Designing a minibinder against a MEKHLA domain

The target is a MEKHLA domain protein from Neocallimastigaceae, possibly one domain of a longer chain.

Target sequence: MENNSKKWYLEPNMVNHLNIILSSYKKYVGEDLFIRMTTEEQEKLKKCTNPTELAEFYYNCSIALVSHDGTPSKGDDPIFNYGNKYALTKFGYNIDEWCKLPSKYSAEQKEQEERDILLKETEEKGFAKEYNMRRISKTGDIFYAKECIVWNLVNSEGQLVGQAATF

Starting binder, 71 residues: GVEEALEQAEGFKTEEEMVALIEKAKAGMDLDALYLLLQRLLRKFDGNEDIKEYLKEVLDIVQEERERERQ

Predicted starting complex, target first:
């Protein structure tokens, strides 16, 4: 079995991106993302003492976490730039494929208007909730993500750099 | 359409008001428009538990019907 020591999600730029994801969630939603996790996970998180342990924890946790690099106002097709293990498994991509995937292709064409409305509301209000988010995997399997939250990502300079979702 | 129904829902406080709107919408909208309306109403009425639970029930039914038509 090949030893894969590459953990893309632990590279410094990805650790920084995770910090943007987490700080933006708290800024817009008003609570910490980890509240959505089980009690056991929340206790395990308390034992993380550095950014690397935190990044490993969020990569492996029970909630899906994804992000892309755009916003509706820019008019471009945003491309995914983060997905934790749960999300990548659910969508059926490896990270190299994921980071080349325009985010609109996570939904069938007929859901794109609904998706656009959600993302636009998110950009305007900072975050939005979606009870039932219909998505499609790489292999064409349909799944529904329930009780989703989408939020804007702002860097330390206050610039809008993308949007993230959890489910 | 959807925007008109959203405007009519402004200020609703009771499930009964919402039921009346949704029954009218069922008669006048296709399933895709109704699904979009329900999603937007759910976001708008997130703080009203009675309206929210009603809307979730209707949304699940509409979702199942949409999937049957897409088969």
């Amino acid at each position: 079995m090949e030893n894969n020591s590459k953990k893309w999600y632990l590279e410094p730029n990805m650790v920084n991106h995770l910090n943007i994801i987490l700080s933006s969630y708290k800024k817009y939603v008003g609570e910490d993302l980890f509240i959505r996790m089980t009690t056991e996970e929340q206790e395990k998180l308390k034992k993380c003492t550095n950014p690397t342990e935190l990044a490993e924890f969020y990569y492996n946790c029970s909630i899906a976490l994804v992000s892309h690099d755009g916003t509706p106002s820019k008019g471009d097709d945003p491309i995914f730039n983060y997905g934790n293990k749960y999300a990548l498994t659910k969508f059926g991509y490896n990270i190299d494929e994921w980071c080349k995937l325009p985010s609109k292709y996570s939904a069938e064409q007929k859901e794109q208007e609904e998706r656009d409305i959600l993302l636009k509301e998110t950009e305007e209000k900072g975050f939005a909730k979606e009870y039932n988010m219909r998505r499609i995997s790489k292999t064409g399997d349909i799944f529904y993500a329930k009780e989703c939250i989408v939020w804007n990502l702002v860097n330390s300079e206050g610039q809008l750099v993308g949007q993230a979702a959890t489910f | 359409g959807v925007e008109e129904a959203l405007e009519q829902a402004e200020g609703f406080k009771t499930e009964e008001e919402m039921v009346a709107l949704i029954e009218k919408a069922k008669a006048g909208m296709d399933l895709d428009a109704l699904y979009l309306l329900l999603q937007r109403l759910l976001r708008k009425f997130d703080g009203n538990e009675d309206i929210k639970e009603y809307l979730k029930e209707v949304l699940d039914i509409v979702q199942e019907e949409r999937e049957r038509e897409r088969q």

The site spans a glutamate-rich helical stretch from K110 to E121, strand residues A128 to R134, and nearby Y144, K146 and E147. The binder meets it mainly with helices 3 and 4. Residues numbered above 100 are the target's, and the rest are the binder's.

All structures are computed, and each change in binding is a model's judgement of the interface, not a measurement. Every mutant is made from and compared with the template, the best design so far.

What do I22V and Y35F do together? Predicted affinity is much higher, and this mutant becomes the template. Position 22, in helix 2, makes no lasting target contact either way. In helix 3, F35 still rests against E114 but lies against N132 instead of hydrogen bonding to its backbone. Q39 and D46 gain hydrogen bonds to Y131. Better seating along the strand may explain the gain, though neither mutation is tested alone.

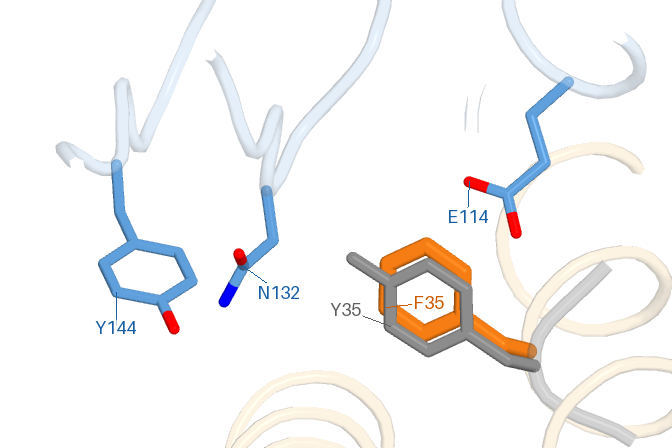
Y35F near target E114, N132 and Y144, with the old side chain gray, the new one orange and target residues blue. The close-ups each come from a single predicted structure, whose polar contacts are dashed; a bond that most other predictions lack is treated as absent in the text.

How does F35L fare with Q39I? The mutant ranks far lower, and the model cannot place it reliably. Leucine removes the ring beside E114 and N132, while isoleucine cannot make the glutamine's hydrogen bonds to E130 and the strand backbone. Either loss could be responsible.

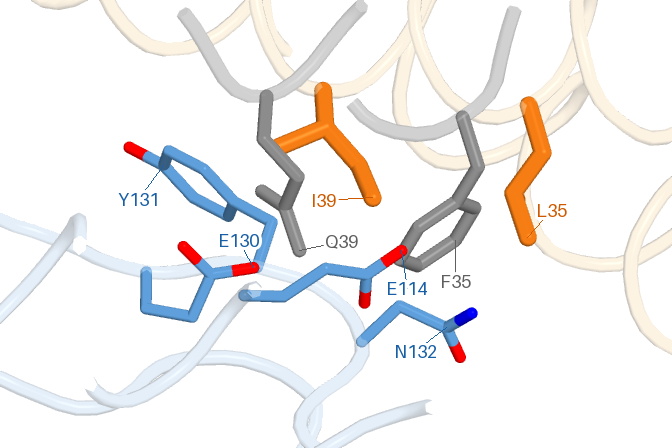
Q39I and F35L with target E114, E130, Y131 and N132.

What about Q39W alone? It is predicted to impair binding severely, with no dependable pose. Tryptophan is probably too bulky here, and it lacks the amide that pairs with the backbone of Y131 and N132.

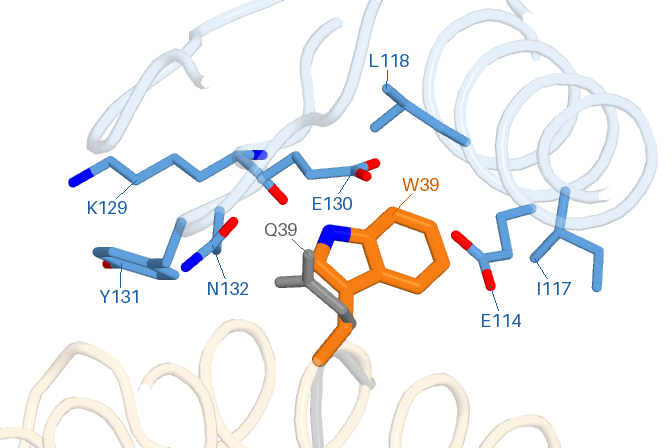
Q39W laid onto the template's pose, near target E114, I117, L118 and K129 to N132.

What happens with F35Y and E67Q? The model finds binding far less likely and settles on no clear pose. E67, in helix 4, forms a salt bridge with R134 and a hydrogen bond with Y144. Since the starting design docks with Y35, suspicion falls on the lost charge at 67, without proof.

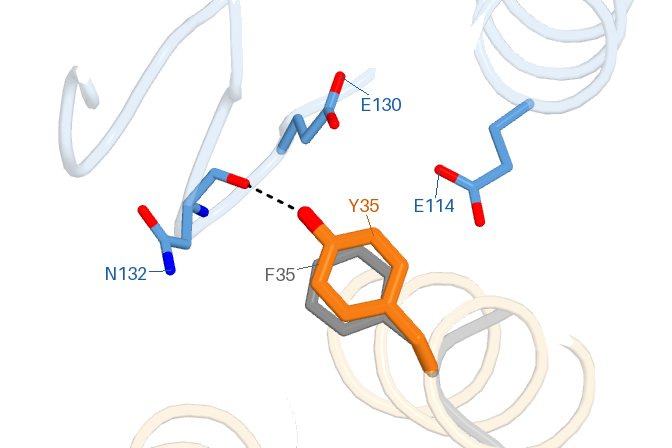
F35Y with target E114, E130 and N132.

How do D32R and F35D compare? This is expected to be a much weaker binder, and its placement is uncertain. In helix 3, D32 pairs with K110, which arginine would repel. Aspartate at 35 replaces a ring with a negative charge beside E114, so both mutations plausibly bring like charges together.

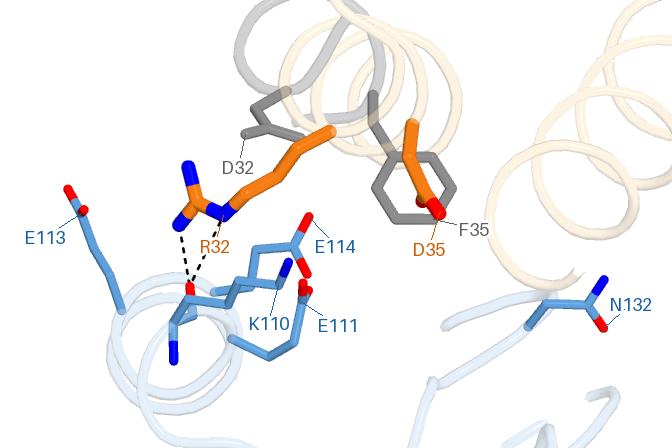
D32R and F35D with target K110, E111, E113, E114 and N132.

What does L42I change? Predicted affinity is lower. This helix 3 residue still touches Y131, but hydrogen bonds from Q39, R43 and D46 to the strand disappear, although D60 gains one. Branching nearer the backbone may shift how the helix sits.

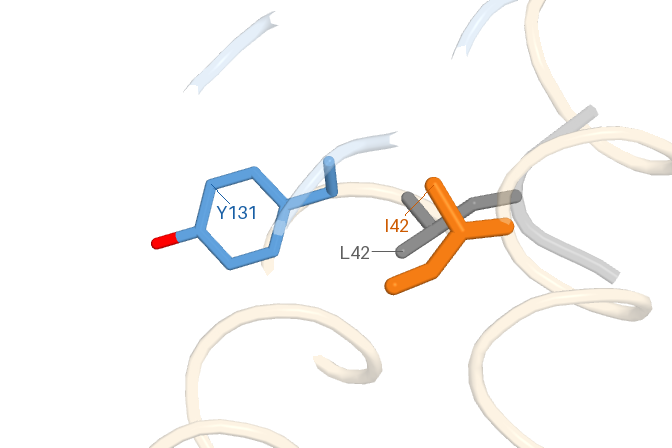
L42I beside target Y131.

What is the effect of Q63E? The mutant ranks much lower. In helix 4, glutamate keeps the hydrogen bond to N132 and the contact with Y144, and adds a salt bridge to K146. However, it no longer nestles against N132, and R43 loses its bridge to E130. A new charge pair evidently does not guarantee a better interface.

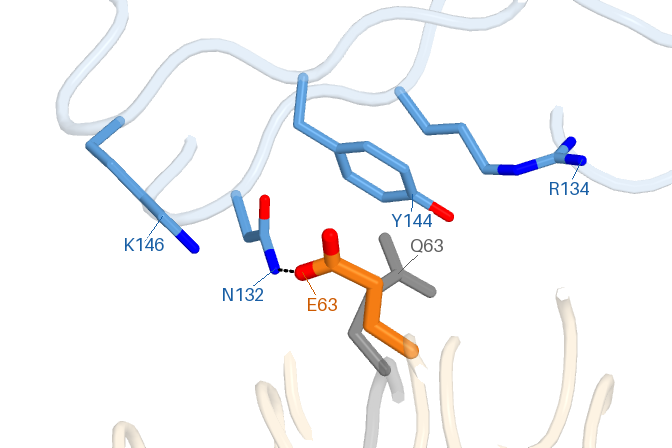
Q63E with target N132, R134, Y144 and K146.

And L42Q? It is predicted to impair binding greatly. Glutamine still reaches Y131, but contacts between Q39 and E130, D46 and K129, and L59 and N132 drop away. A polar amide probably covers the tyrosine ring less well than leucine does.

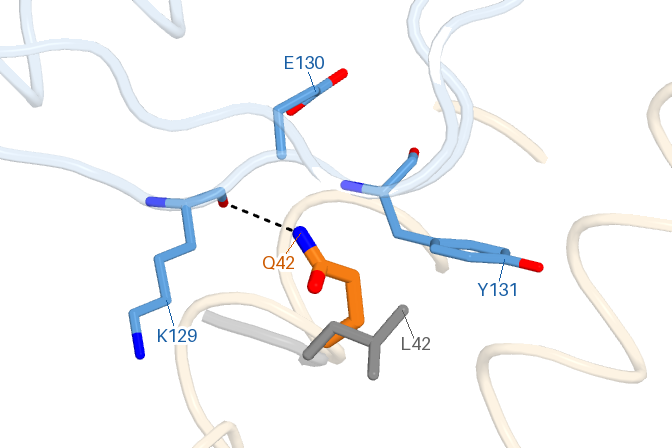
L42Q with target K129, E130 and Y131.

What comes of F35Y with L59I? Predicted affinity is higher, and this becomes the template. The restored tyrosine keeps the E114 contact and now leans on and hydrogen bonds to E130. In helix 4, I59 stays on Y131 but leaves N132, while D60 takes over from D46 in hydrogen bonding to Y131. The credit cannot be divided between the mutations.

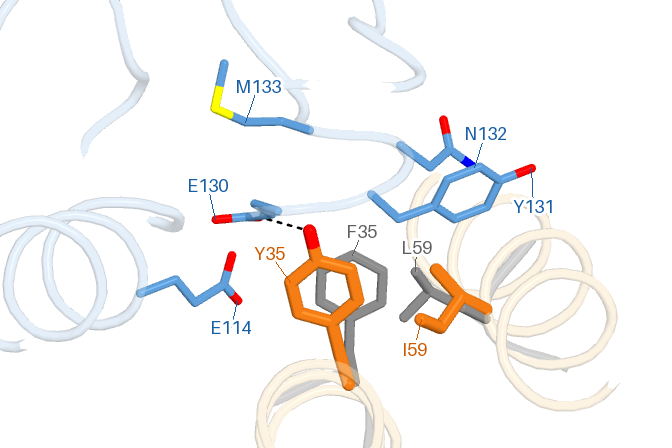
F35Y and L59I with target E114 and E130 to M133.

How does R43M do with R70A? By the model, the mutant is far less likely to bind. R43, in helix 3, bridges E121 and E130 and bonds to the K129 backbone, while R70, in helix 4, pairs with E111. The binder shifts, leaving M43 against Y105, Q109 and Q112 and A70 out of contact. The lost charges may have held it in place.

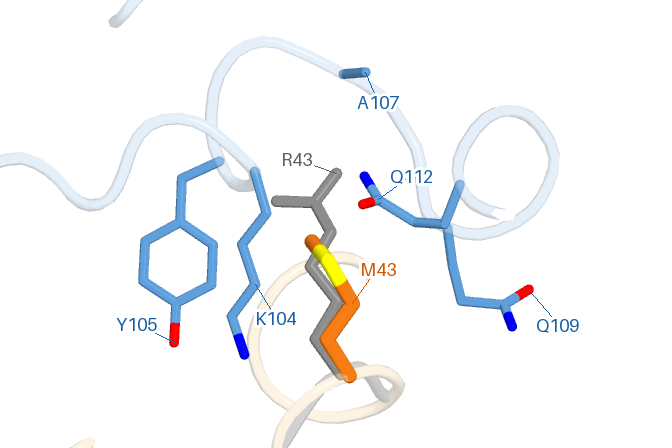
R43M near target K104, Y105, A107, Q109 and Q112, with the old binder laid onto the new pose.

What follows from R66K and E67Y? A much weaker binder is expected. Both lie in helix 4. Lysine keeps the charge but not the salt bridge to E114, and tyrosine gives up the R134 bridge and only grazes Y144. R43 also loses its bridge to E130.

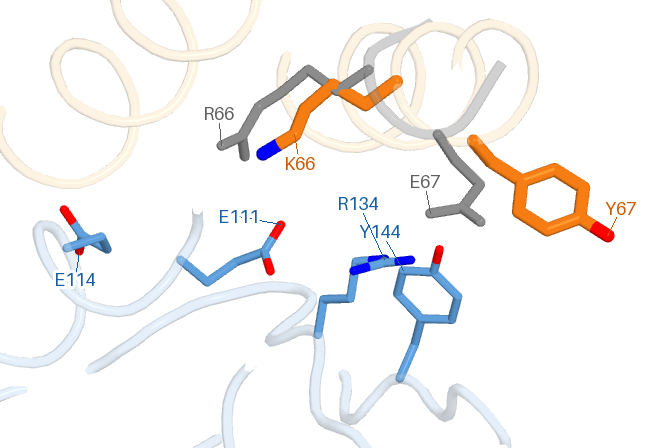
E67Y and R66K with target E111, E114, R134 and Y144.

Where do K56Y and Q63D leave the design? It ranks far lower. In helix 4, Y56 still meets Y131 but cannot pair with E147 as lysine does. The shorter D63 hydrogen bonds to N132 yet loses the close fit against N132 and Y144. As with Q63E, an acid at 63 accompanies loss of the bridge from R43 to E130.

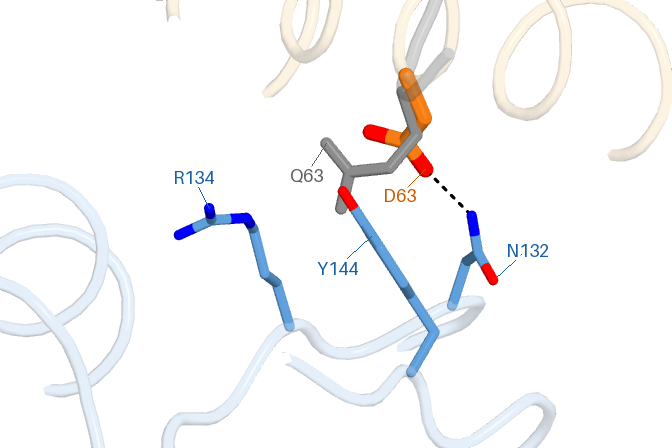
Q63D with target N132, R134 and Y144.

What about L36I with Q39R? The pair is predicted to impair binding sharply. In helix 3, I36 keeps the leucine's contact with E114 but not I117. R39 reaches E111 and bonds to the backbone of N132 instead of Y131, while Y35 loses its E114 contact and its hydrogen bond to E130. The long arginine may be displacing its neighbors.

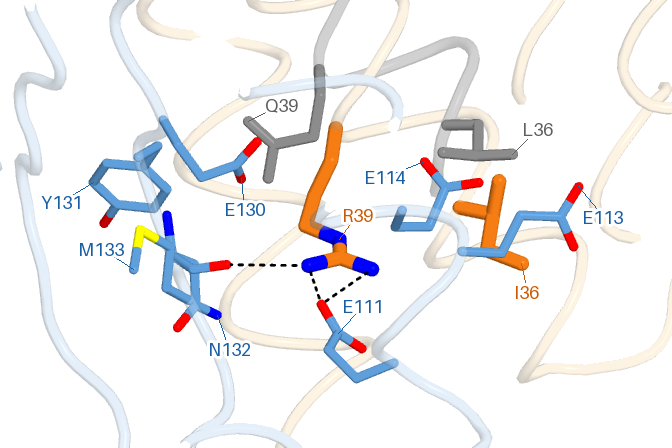
Q39R and L36I with target E111, E113, E114 and E130 to M133.

What does R43L do by itself? Predicted affinity is far lower. The binder docks differently, with L43 against K104, Y105, Q109 and Q112. This single mutation supports the idea that the arginine's links to E121, E130 and K129 anchor the pose.

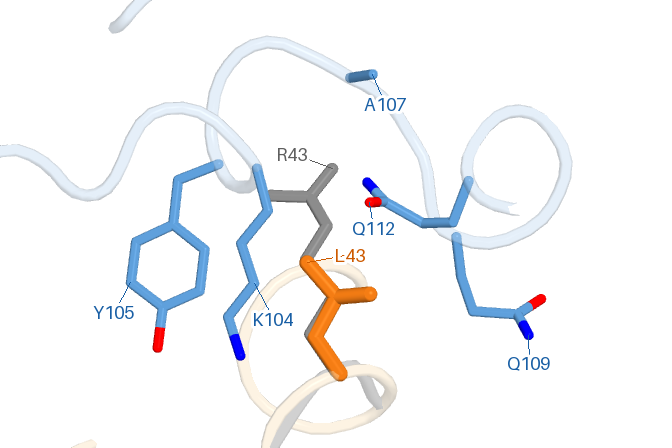
R43L near target K104, Y105, A107, Q109 and Q112, with the old binder laid onto the new pose.

How do R40E and K56I turn out? Binding looks far less likely to the model, which finds no convincing arrangement. R40, in helix 3, pairs with E121, which glutamate would repel, and isoleucine cannot replace the K56 bridge to E147. Either could cause the drop.

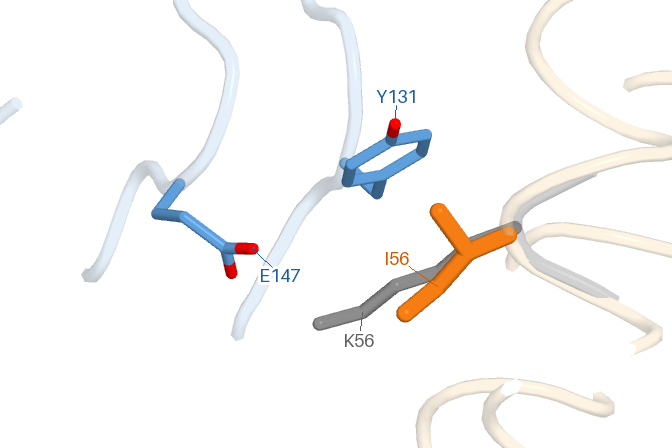
K56I laid onto the template's pose, with target Y131 and E147.

What does L36I do alone? It is predicted to improve binding and is carried forward as the template. Isoleucine keeps E114 and I117 and adds E113, apparently fitting the target helix more fully, and D32 no longer sits close to the like-charged E114. This points to Q39R as the trouble in the earlier pairing.

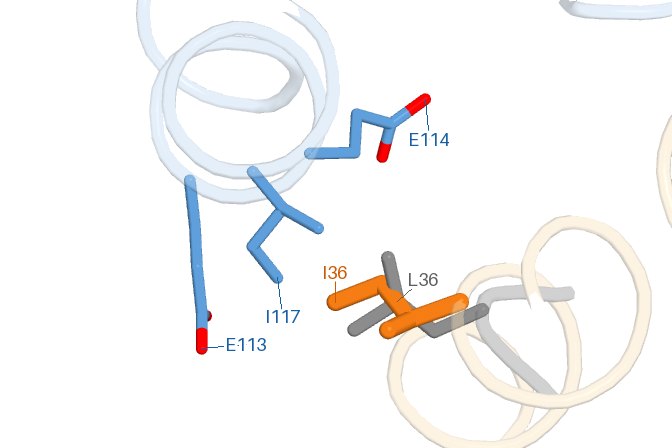
L36I with target E113, E114 and I117.

And Y35I? The mutant ranks lower. Isoleucine still touches E114 but loses both the contact and the hydrogen bond with E130, and D32 again approaches E114. An aromatic ring seems to span this gap better.

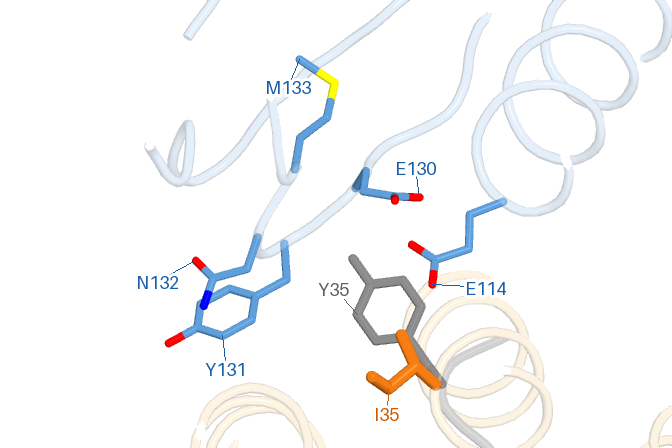
Y35I with target E114 and E130 to M133.

The best design overall is the L36I mutant, which differs from the start by I22V, L36I and L59I, with Y35 restored. It ranks far higher than the start, and its predicted interface is confident.

Final sequence: GVEEALEQAEGFKTEEEMVALVEKAKAGMDLDALYILLQRLLRKFDGNEDIKEYLKEVIDIVQEERERERQ

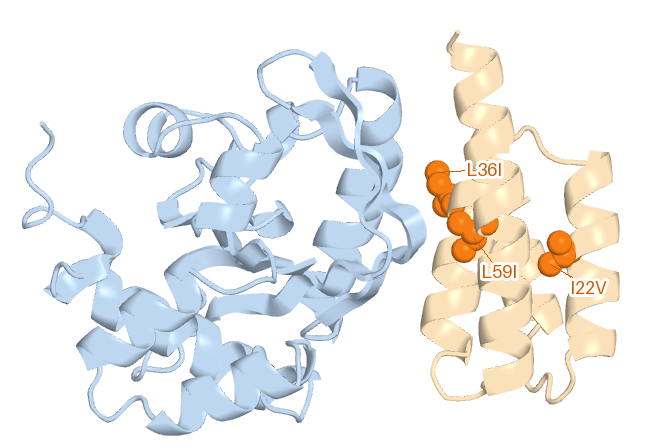
The final complex, target pale blue and binder pale orange, with side chains that differ from the start as orange spheres.

The predictions favor a binder that covers both the target helix and the Y131 strand. Position 35 suits an aromatic ring against E114, and 36 an isoleucine against E113, E114 and I117. Leucine at 42 and isoleucine or leucine at 59 cover Y131, with D60 bonding alongside. Glutamines at 39 and 63 supply neutral hydrogen bonds to the strand backbone.

Around these, the model favors matching charges, most clearly R43 against E121 and E130. R40 with E121, K56 with E147, R66 with E114, E67 with R134 and R70 with E111 also look worth keeping, though they are changed only alongside other mutations. The predictions argue against a hydrophobic residue at 43, tryptophan or arginine at 39, isoleucine or glutamine at 42, nonaromatic residues at 35 and acids at 63.